Q: What surface does the binder cover? The target is an archaeal JAB domain-containing protein, and the binder is a helical minibinder.

Target: MRLNEFIDSVNAAANKFFLRVEILAKTENAVKIRINLSGNIFLQFYYNQESNTSNYVLVGWNRRLYGRDSVGGRWHRHPADNPDEHDTSKDGKREVSPDEFLEEALHVLKAQWK

Starting binder: MRRRSFENREDFRKRLEELADALEEAMKRNGLDSEAAREFLRVVRAKARHFDGRLDRELRRRFWNLMSKTDNAEFIAILIQLLGLLQ

Modelled complex:
Amino acid sequence: MRLNEFIDSVNAAANKFFLRVEILAKTENAVKIRINLSGNIFLQFYYNQESNTSNYVLVGWNRRLYGRDSVGGRWHRHPADNPDEHDTSKDGKREVSPDEFLEEALHVLKAQWK
Amino acid sequence: MRRRSFENREDFRKRLEELADALEEAMKRNGLDSEAAREFLRVVRAKARHFDGRLDRELRRRFWNLMSKTDNAEFIAILIQLLGLLQ
Repeated sequence: MRLNEFIDSVNAAANKFFLRVEILAKTENAVKIRINLSGNIFLQFYYNQESNTSNYVLVGWNRRLYGRDSVGGRWHRHPADNPDEHDTSKDGKREVSPDEFLEEALHVLKAQWK
Repeated sequence: MRRRSFENREDFRKRLEELADALEEAMKRNGLDSEAAREFLRVVRAKARHFDGRLDRELRRRFWNLMSKTDNAEFIAILIQLLGLLQ
């Protein structure tokens, strides 16, 4: 995927859910994008087009609450109930789009909302 | 929560009104237009008009009630943003 196509996909996902996007860093081959939900909750999307490496995280109250990444060449999930775990089951290894991750993250937040 | 990031009361009012309008549109688009949601909107809009950033117990209960009744991601996202503006 080209870097600009990735950026466009994150923007489209954010717009779908009435969220604002901030580009934190961009180089020739990589981008880090943040979507702020509140003062304590944000998502971050990293993509490197040269290595085809992705890292998507949901952060809340200064902790990683959920994640999916392809670091090491294979996709894996950091599940909400044990974010330090590397879930490599069939569903944990599934490649997800920014839109799919954002929707997953919102449901994780709902489940943890008190 | 009042962050120093709100330049004045008008910025708070504008943002709260924007999110209330977004929630109303999401309600219509997703079949979530209920009496409870309409009453919640009235309360939020009144807070905007009166520059009231307080998240009292009753409003927190109303947030929880609406959040718990849906799996609609758009609705959830807007509710979380609304909650984030109040303290």

A: It covers a largely hydrophobic patch formed by the target's Phe17, Phe18, Leu19, Leu37, Leu106, Leu109 and Trp113, bordered by Arg20 and Lys110. Every structure and binding outcome here is computed, not measured.

Q: Would you expect Asp71Leu+Ile78Leu+Ile80Gln to help engagement? Binder Asp71 bonds to target His107 and Lys110, Ile78 grazes Phe18, and Ile80 rests on Leu109 and Trp113.

A: No, it should hinder engagement greatly. No reliable pose emerges. Losing a salt bridge and putting a polar group against hydrophobic residues could both contribute.

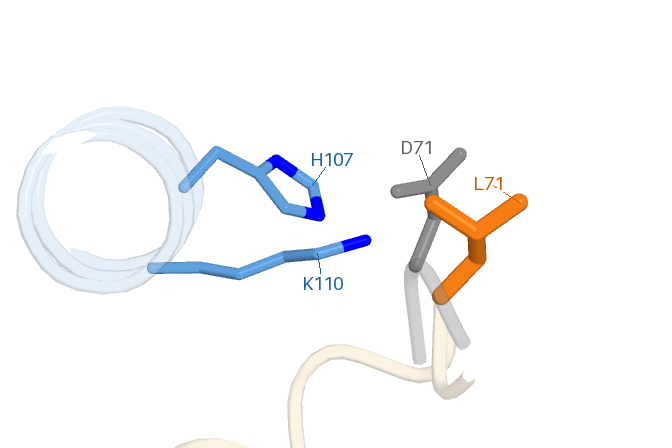
Asp71Leu overlaid on the earlier pose near target His107 and Lys110, with the old side chain gray, the new orange and the target blue. Only one of the repeated predictions is pictured each time, with dashes for its possible hydrogen bonds; only those that persist from model to model count as bonds in the text.

Q: Should I order Ala73Leu+Glu74Gln? Ala73 touches target Phe17, Glu103 and Leu106, and Glu74 touches Phe17.

A: Yes, predicted binding improves, making this the incumbent. Leu73 also reaches target His107, while Gln74 adds Phe18 and hydrogen-bonds to the Lys16 backbone. Fuller packing and a neutral hydrogen-bond donor may both help.

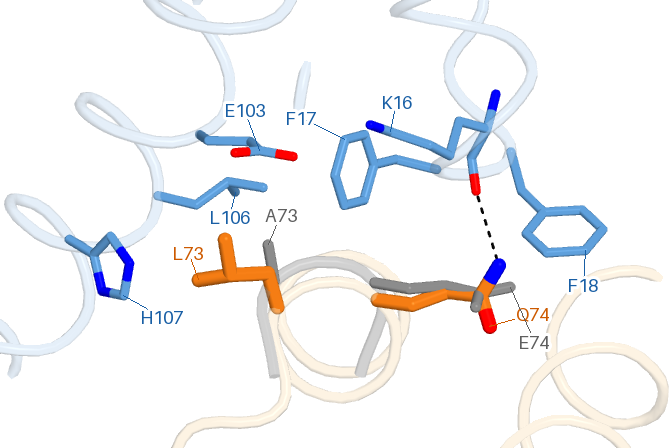
Ala73Leu+Glu74Gln beside target Lys16, Phe17, Phe18, Glu103, Leu106 and His107.

Q: Would Phe63Asp+Met67Gln hurt the grip? Both original residues lie against target Trp113, and Met67 also meets Lys110.

A: Yes, predicted binding weakens sharply. The pose shifts and neither replacement holds a contact, probably because polar groups cover tryptophan poorly.

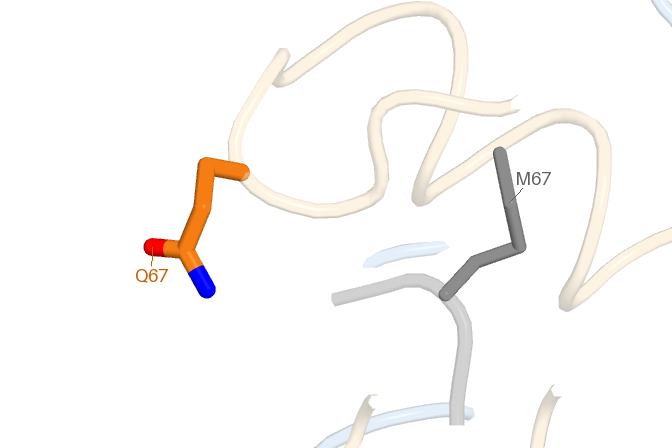
Met67Gln, with the old binder overlaid on the new pose and no target residue close enough to draw.

Q: Would Phe63Tyr+Leu73Met+Ala77Thr help? Phe63 meets target Trp113, Leu73 spans Phe17, Glu103, Leu106 and His107, and Ala77 touches Phe17 and Leu106.

A: No, modelled engagement is far poorer. Tyr63 keeps target Trp113, but Met73 trades Phe17 and Glu103 for Lys110, and Thr77 trades Leu106 for Leu19. Branched threonine may fit badly there.

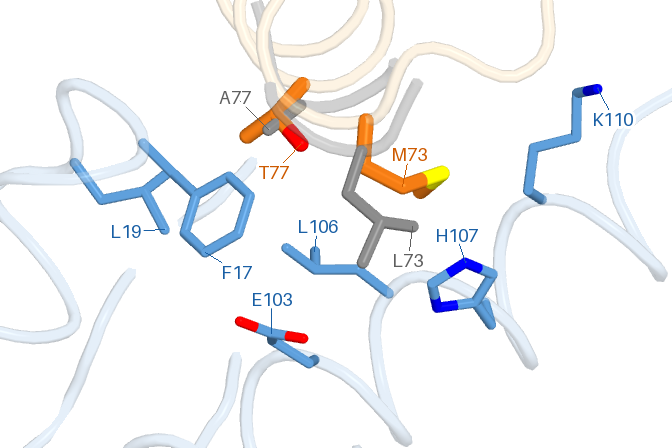
Leu73Met+Ala77Thr near target Phe17, Leu19, Glu103, Leu106, His107 and Lys110.

Q: Does Met67Gln+Ala77Leu bind better or worse than the incumbent? Met67 covers target Lys110 and Trp113, and Ala77 faces Phe17 and Leu106.

A: Much worse, by prediction, with no dependable pose. Leucine may crowd a tight space, though Met67Gln has already appeared in another large loss.

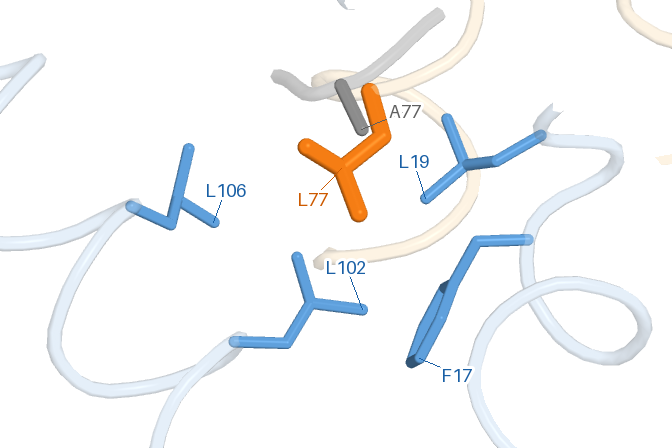
Ala77Leu near target Phe17, Leu19, Leu102 and Leu106.

Q: Would Leu19Phe+Phe63Ile weaken the hold? Binder Leu19 skims target Phe18, and Phe63 leans on Trp113.

A: Yes, the computed drop is large. Neither new residue keeps a contact, and binder Arg15 leaves target Phe18 and Arg20. Side-chain shape seems to matter beyond hydrophobicity.

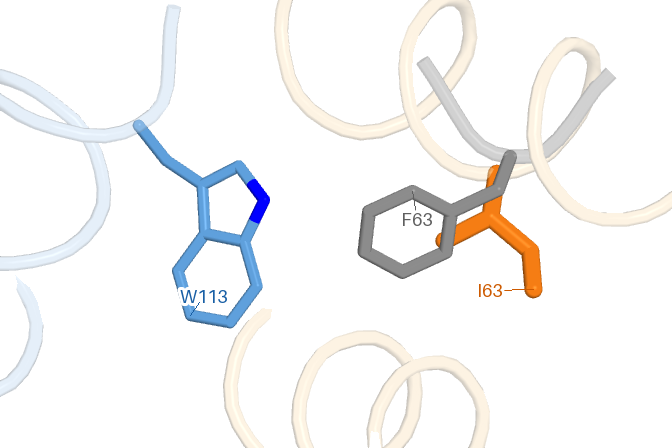
Phe63Ile beside target Trp113.

Q: Should Asp71Thr+Ile78Met aid engagement? Asp71 forms a salt bridge with target Lys110, and Ile78 now sits against Phe18.

A: No, it should hinder it severely. Both contacts vanish. Threonine lacks the charge to pair with lysine, and flexible methionine may settle less readily than isoleucine.

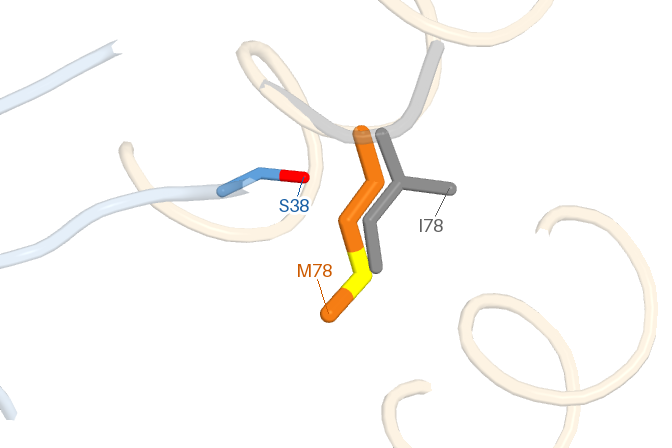
Ile78Met near target Ser38, with the old binder overlaid on the new pose.

Q: Is Ala22Asp+Trp64Ser worth ordering? Ala22 touches target Phe18, and Trp64 touches Trp113.

A: Yes, predicted binding improves, and it becomes the incumbent. Asp22 keeps target Phe18, while Ser64 only brushes Lys114. Binder Glu25 gains Phe18, and Met67 gains a backbone hydrogen bond with Lys110. Removing bulk may let the helix settle, but neither mutation is isolated.

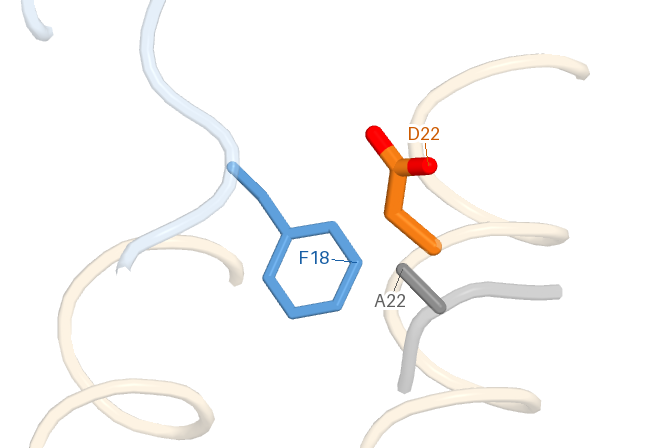
Ala22Asp beside target Phe18.

Q: Would Asp11Glu+Phe63Leu+Leu83Arg hurt? Asp11 and Phe63 have no stable target contact in this incumbent, while Leu83 rests on Trp113.

A: Yes, it should weaken binding. Glu11 stays free, Leu63 and Arg83 contact target Trp113, and Arg83 bonds to its backbone. The binder sits differently, which may offset those gains.

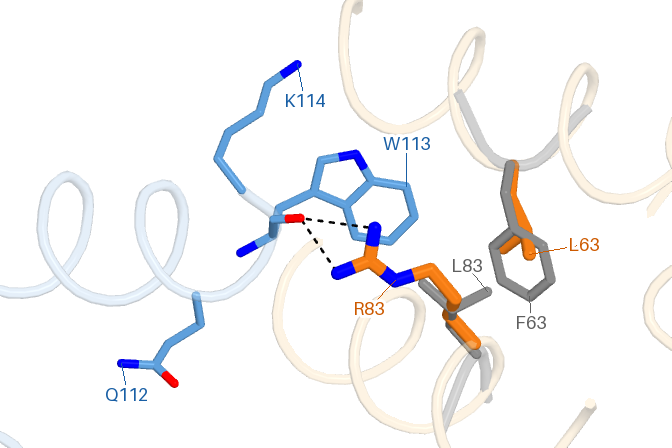
Leu83Arg+Phe63Leu near target Gln112, Trp113 and Lys114, with the old binder overlaid on the new pose.

Q: Would Ala26Leu+Phe63Leu+Leu83Arg help? Ala26 grazes target Phe18, Phe63 is free, and Leu83 meets Trp113.

A: No, expected engagement falls. Leu26 makes no lasting contact. Leu63 and Arg83 meet target Trp113, with Arg83 bonding to the backbone there and at Gln112. But the pose shifts and binder Glu18 loses its salt bridge to target Arg20, perhaps a poor trade.

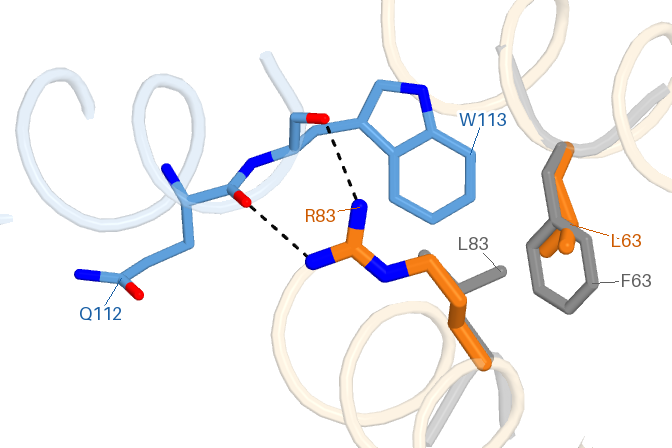
Leu83Arg+Phe63Leu near target Gln112 and Trp113, with the old binder overlaid on the new pose.

Q: Does Glu18Ile+Asp71Arg+Ala77Ile bind better or worse? Glu18 pairs with target Arg20, Asp71 with Lys110, and Ala77 touches Leu106.

A: Far worse, in the model. Ile77 adds target Phe17 and Leu19, but both salt bridges disappear. Arg71 also puts positive charge near the lysine, which is probably unfavorable.

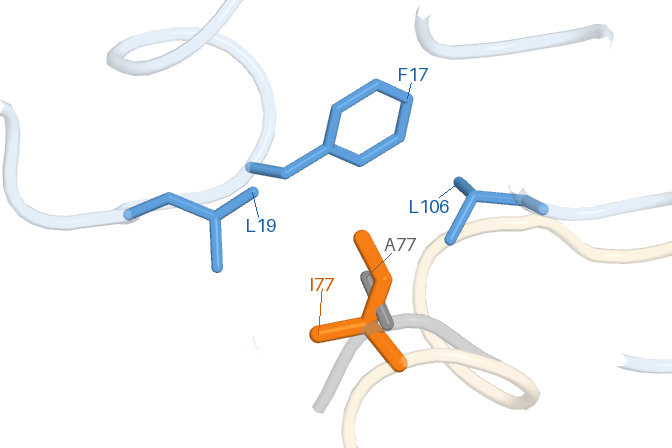
Ala77Ile among target Phe17, Leu19 and Leu106.

Q: Would Arg15Ala+Arg29Pro+Ala77Gly loosen the grip? Arg15 lies against target Arg20 despite their like charges, Arg29 skims Phe18, and Ala77 meets Leu106.

A: Yes, predicted binding drops steeply. Ala15 and Pro29 hold no contact, and Gly77 hardly reaches target Leu106. Proline and glycine may also destabilize their helices.

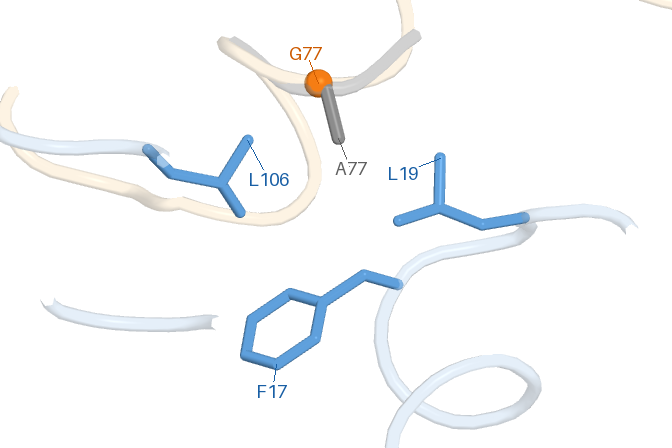
Ala77Gly near target Phe17, Leu19 and Leu106.

Q: Would you expect Ala77Phe+Ile80Trp+Gln81Trp to help? Ala77 touches target Leu106, and Ile80 covers Leu37, Leu109 and Trp113. Gln81 meets target Leu19 and Leu37 and bonds to the Phe18 backbone.

A: No, it should hinder engagement greatly. No trustworthy pose forms, plausibly because the aromatic rings overfill a snug interface.

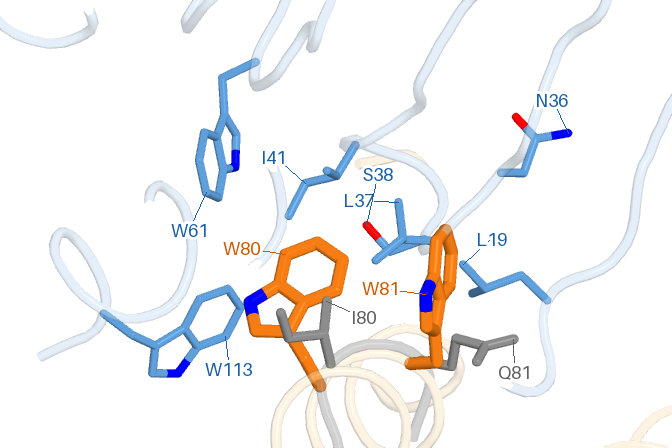
Ile80Trp+Gln81Trp overlaid on the earlier pose near target Leu19, Leu37, Ile41 and Trp113.

Q: Should I order Phe63Leu+Leu83Arg alone? Again, Phe63 is free and Leu83 touches target Trp113.

A: Predicted binding is worse. Both replacements contact target Trp113, and Arg83 bonds to the Gln112 and Trp113 backbone in a changed pose. This pair therefore suffices for a loss, without mutations at 11 or 26.

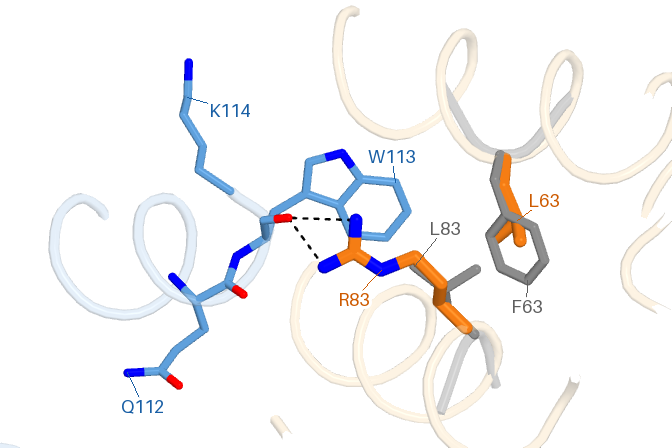
Leu83Arg+Phe63Leu beside target Gln112, Trp113 and Lys114, with the old binder overlaid on the new pose.

Q: Would Gly53Arg+Leu83Arg hurt? Gly53 is in a loop with no steady target contact, and Leu83 lies on target Trp113.

A: Yes, the modelled loss is large. Arg53 finds no partner, while Arg83 again bonds to the target's Trp113 backbone. Every Arg83 variant moves the binder and loses ground, which implicates arginine, though it never appears alone.

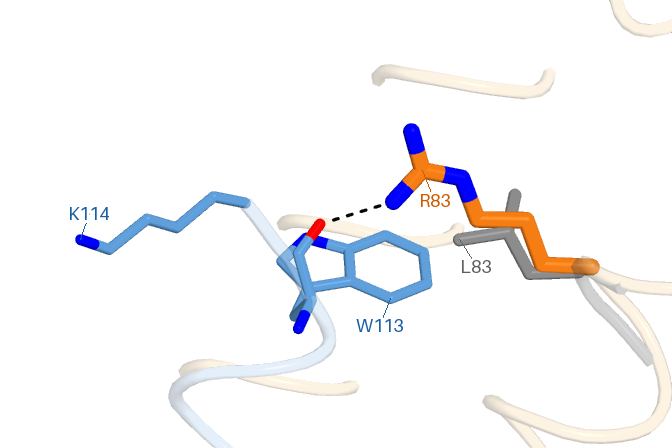
Leu83Arg near target Trp113 and Lys114, with the old binder overlaid on the new pose.

Q: Would Asp22Leu+Ser68Ala+Leu73Met improve engagement? Asp22 touches target Phe18, Ser68 brushes Lys110, and Leu73 spans Phe17, Glu103, Leu106 and His107.

A: No, predicted engagement is about the same, so the incumbent stays. Each replacement keeps those contacts. Methionine seems tolerable at 73, shifting suspicion for its earlier loss toward Phe63Tyr or Ala77Thr.

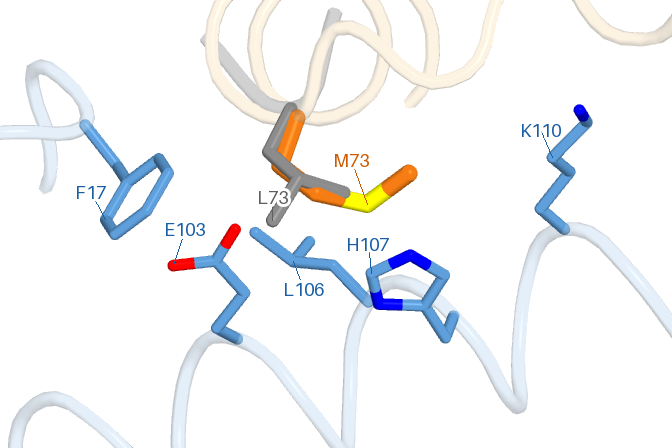
Leu73Met among target Phe17, Glu103, Leu106, His107 and Lys110.

Q: Does Ala26Val+Ala37His+Ser68Arg bind better or worse? Ala26 and Ser68 just graze target Phe18 and Lys110, respectively, and binder Ala37 has no stable contact.

A: Better, by prediction, so it takes over as incumbent. Val26 packs against target Phe18, while His37 stays free. Arg68 makes backbone hydrogen bonds with target Lys110, Trp113 and Lys114, and binder Ser64 bonds to Trp113. Firmer contact at both edges is a plausible cause.

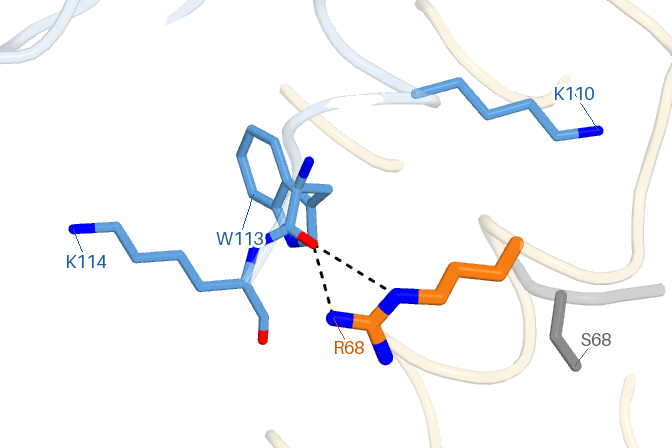
Ser68Arg beside target Lys110, Trp113 and Lys114.

Q: Would Ala77Gly+Gln81Trp hurt the grip? Ala77 meets target Leu106, and Gln81 touches Leu19 and Leu37 while bonding to the Phe18 backbone.

A: Yes, computed binding weakens greatly. Gly77 scarcely touches target Leu106, and Trp81 only skims Leu37 and Ser38. Lost packing and the missing hydrogen bond probably both matter.

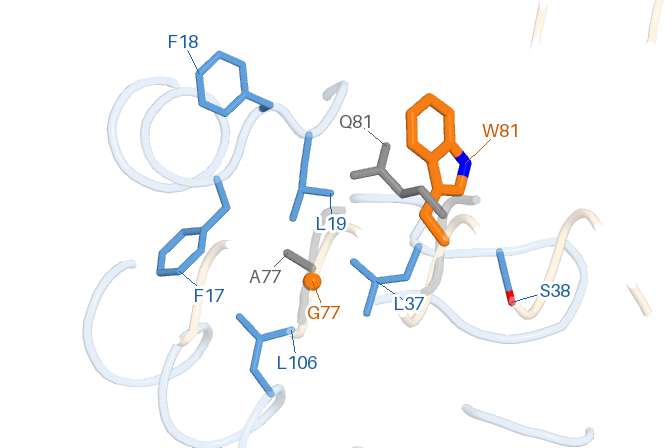
Gln81Trp+Ala77Gly near target Phe17, Phe18, Leu19, Leu37, Ser38 and Leu106.

Q: Which design comes out best?

A: The one carrying Ala22Asp+Ala26Val+Ala37His+Trp64Ser+Ser68Arg+Ala73Leu+Glu74Gln. It is predicted to bind far better than the start, with a confidently modelled interface.

Final binder: MRRRSFENREDFRKRLEELADDLEEVMKRNGLDSEAHREFLRVVRAKARHFDGRLDRELRRRFSNLMRKTDNLQFIAILIQLLGLLQ

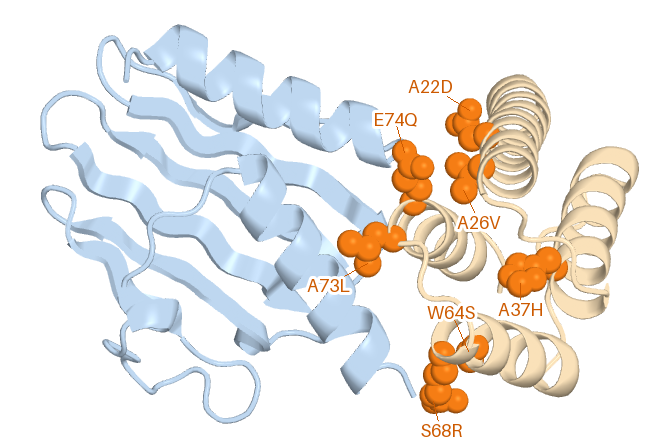
The final complex, with the target pale blue, the binder pale orange and the mutated side chains as orange spheres.

Q: What does this target want from a binder?

A: The predictions favor a closely fitted fourth helix on the hydrophobic patch: leucine or methionine at 73, alanine at 77, isoleucine at 78 and 80, and leucine at 83. Gln74 and Gln81 supply hydrogen bonds to the target's backbone.

Around that core, they favor acidic Glu18 and Asp71 opposite target Arg20 and Lys110, Val26 against target Phe18, and small Ser64, hydrophobic Met67 and long Arg68 around target Trp113.

They disfavor resizing Ala77, crowding 80 and 81 with aromatics, losing the salt bridges, making 67 polar, and placing arginine at 83. Because the mutations come in groups, each of these single-position preferences remains an inference.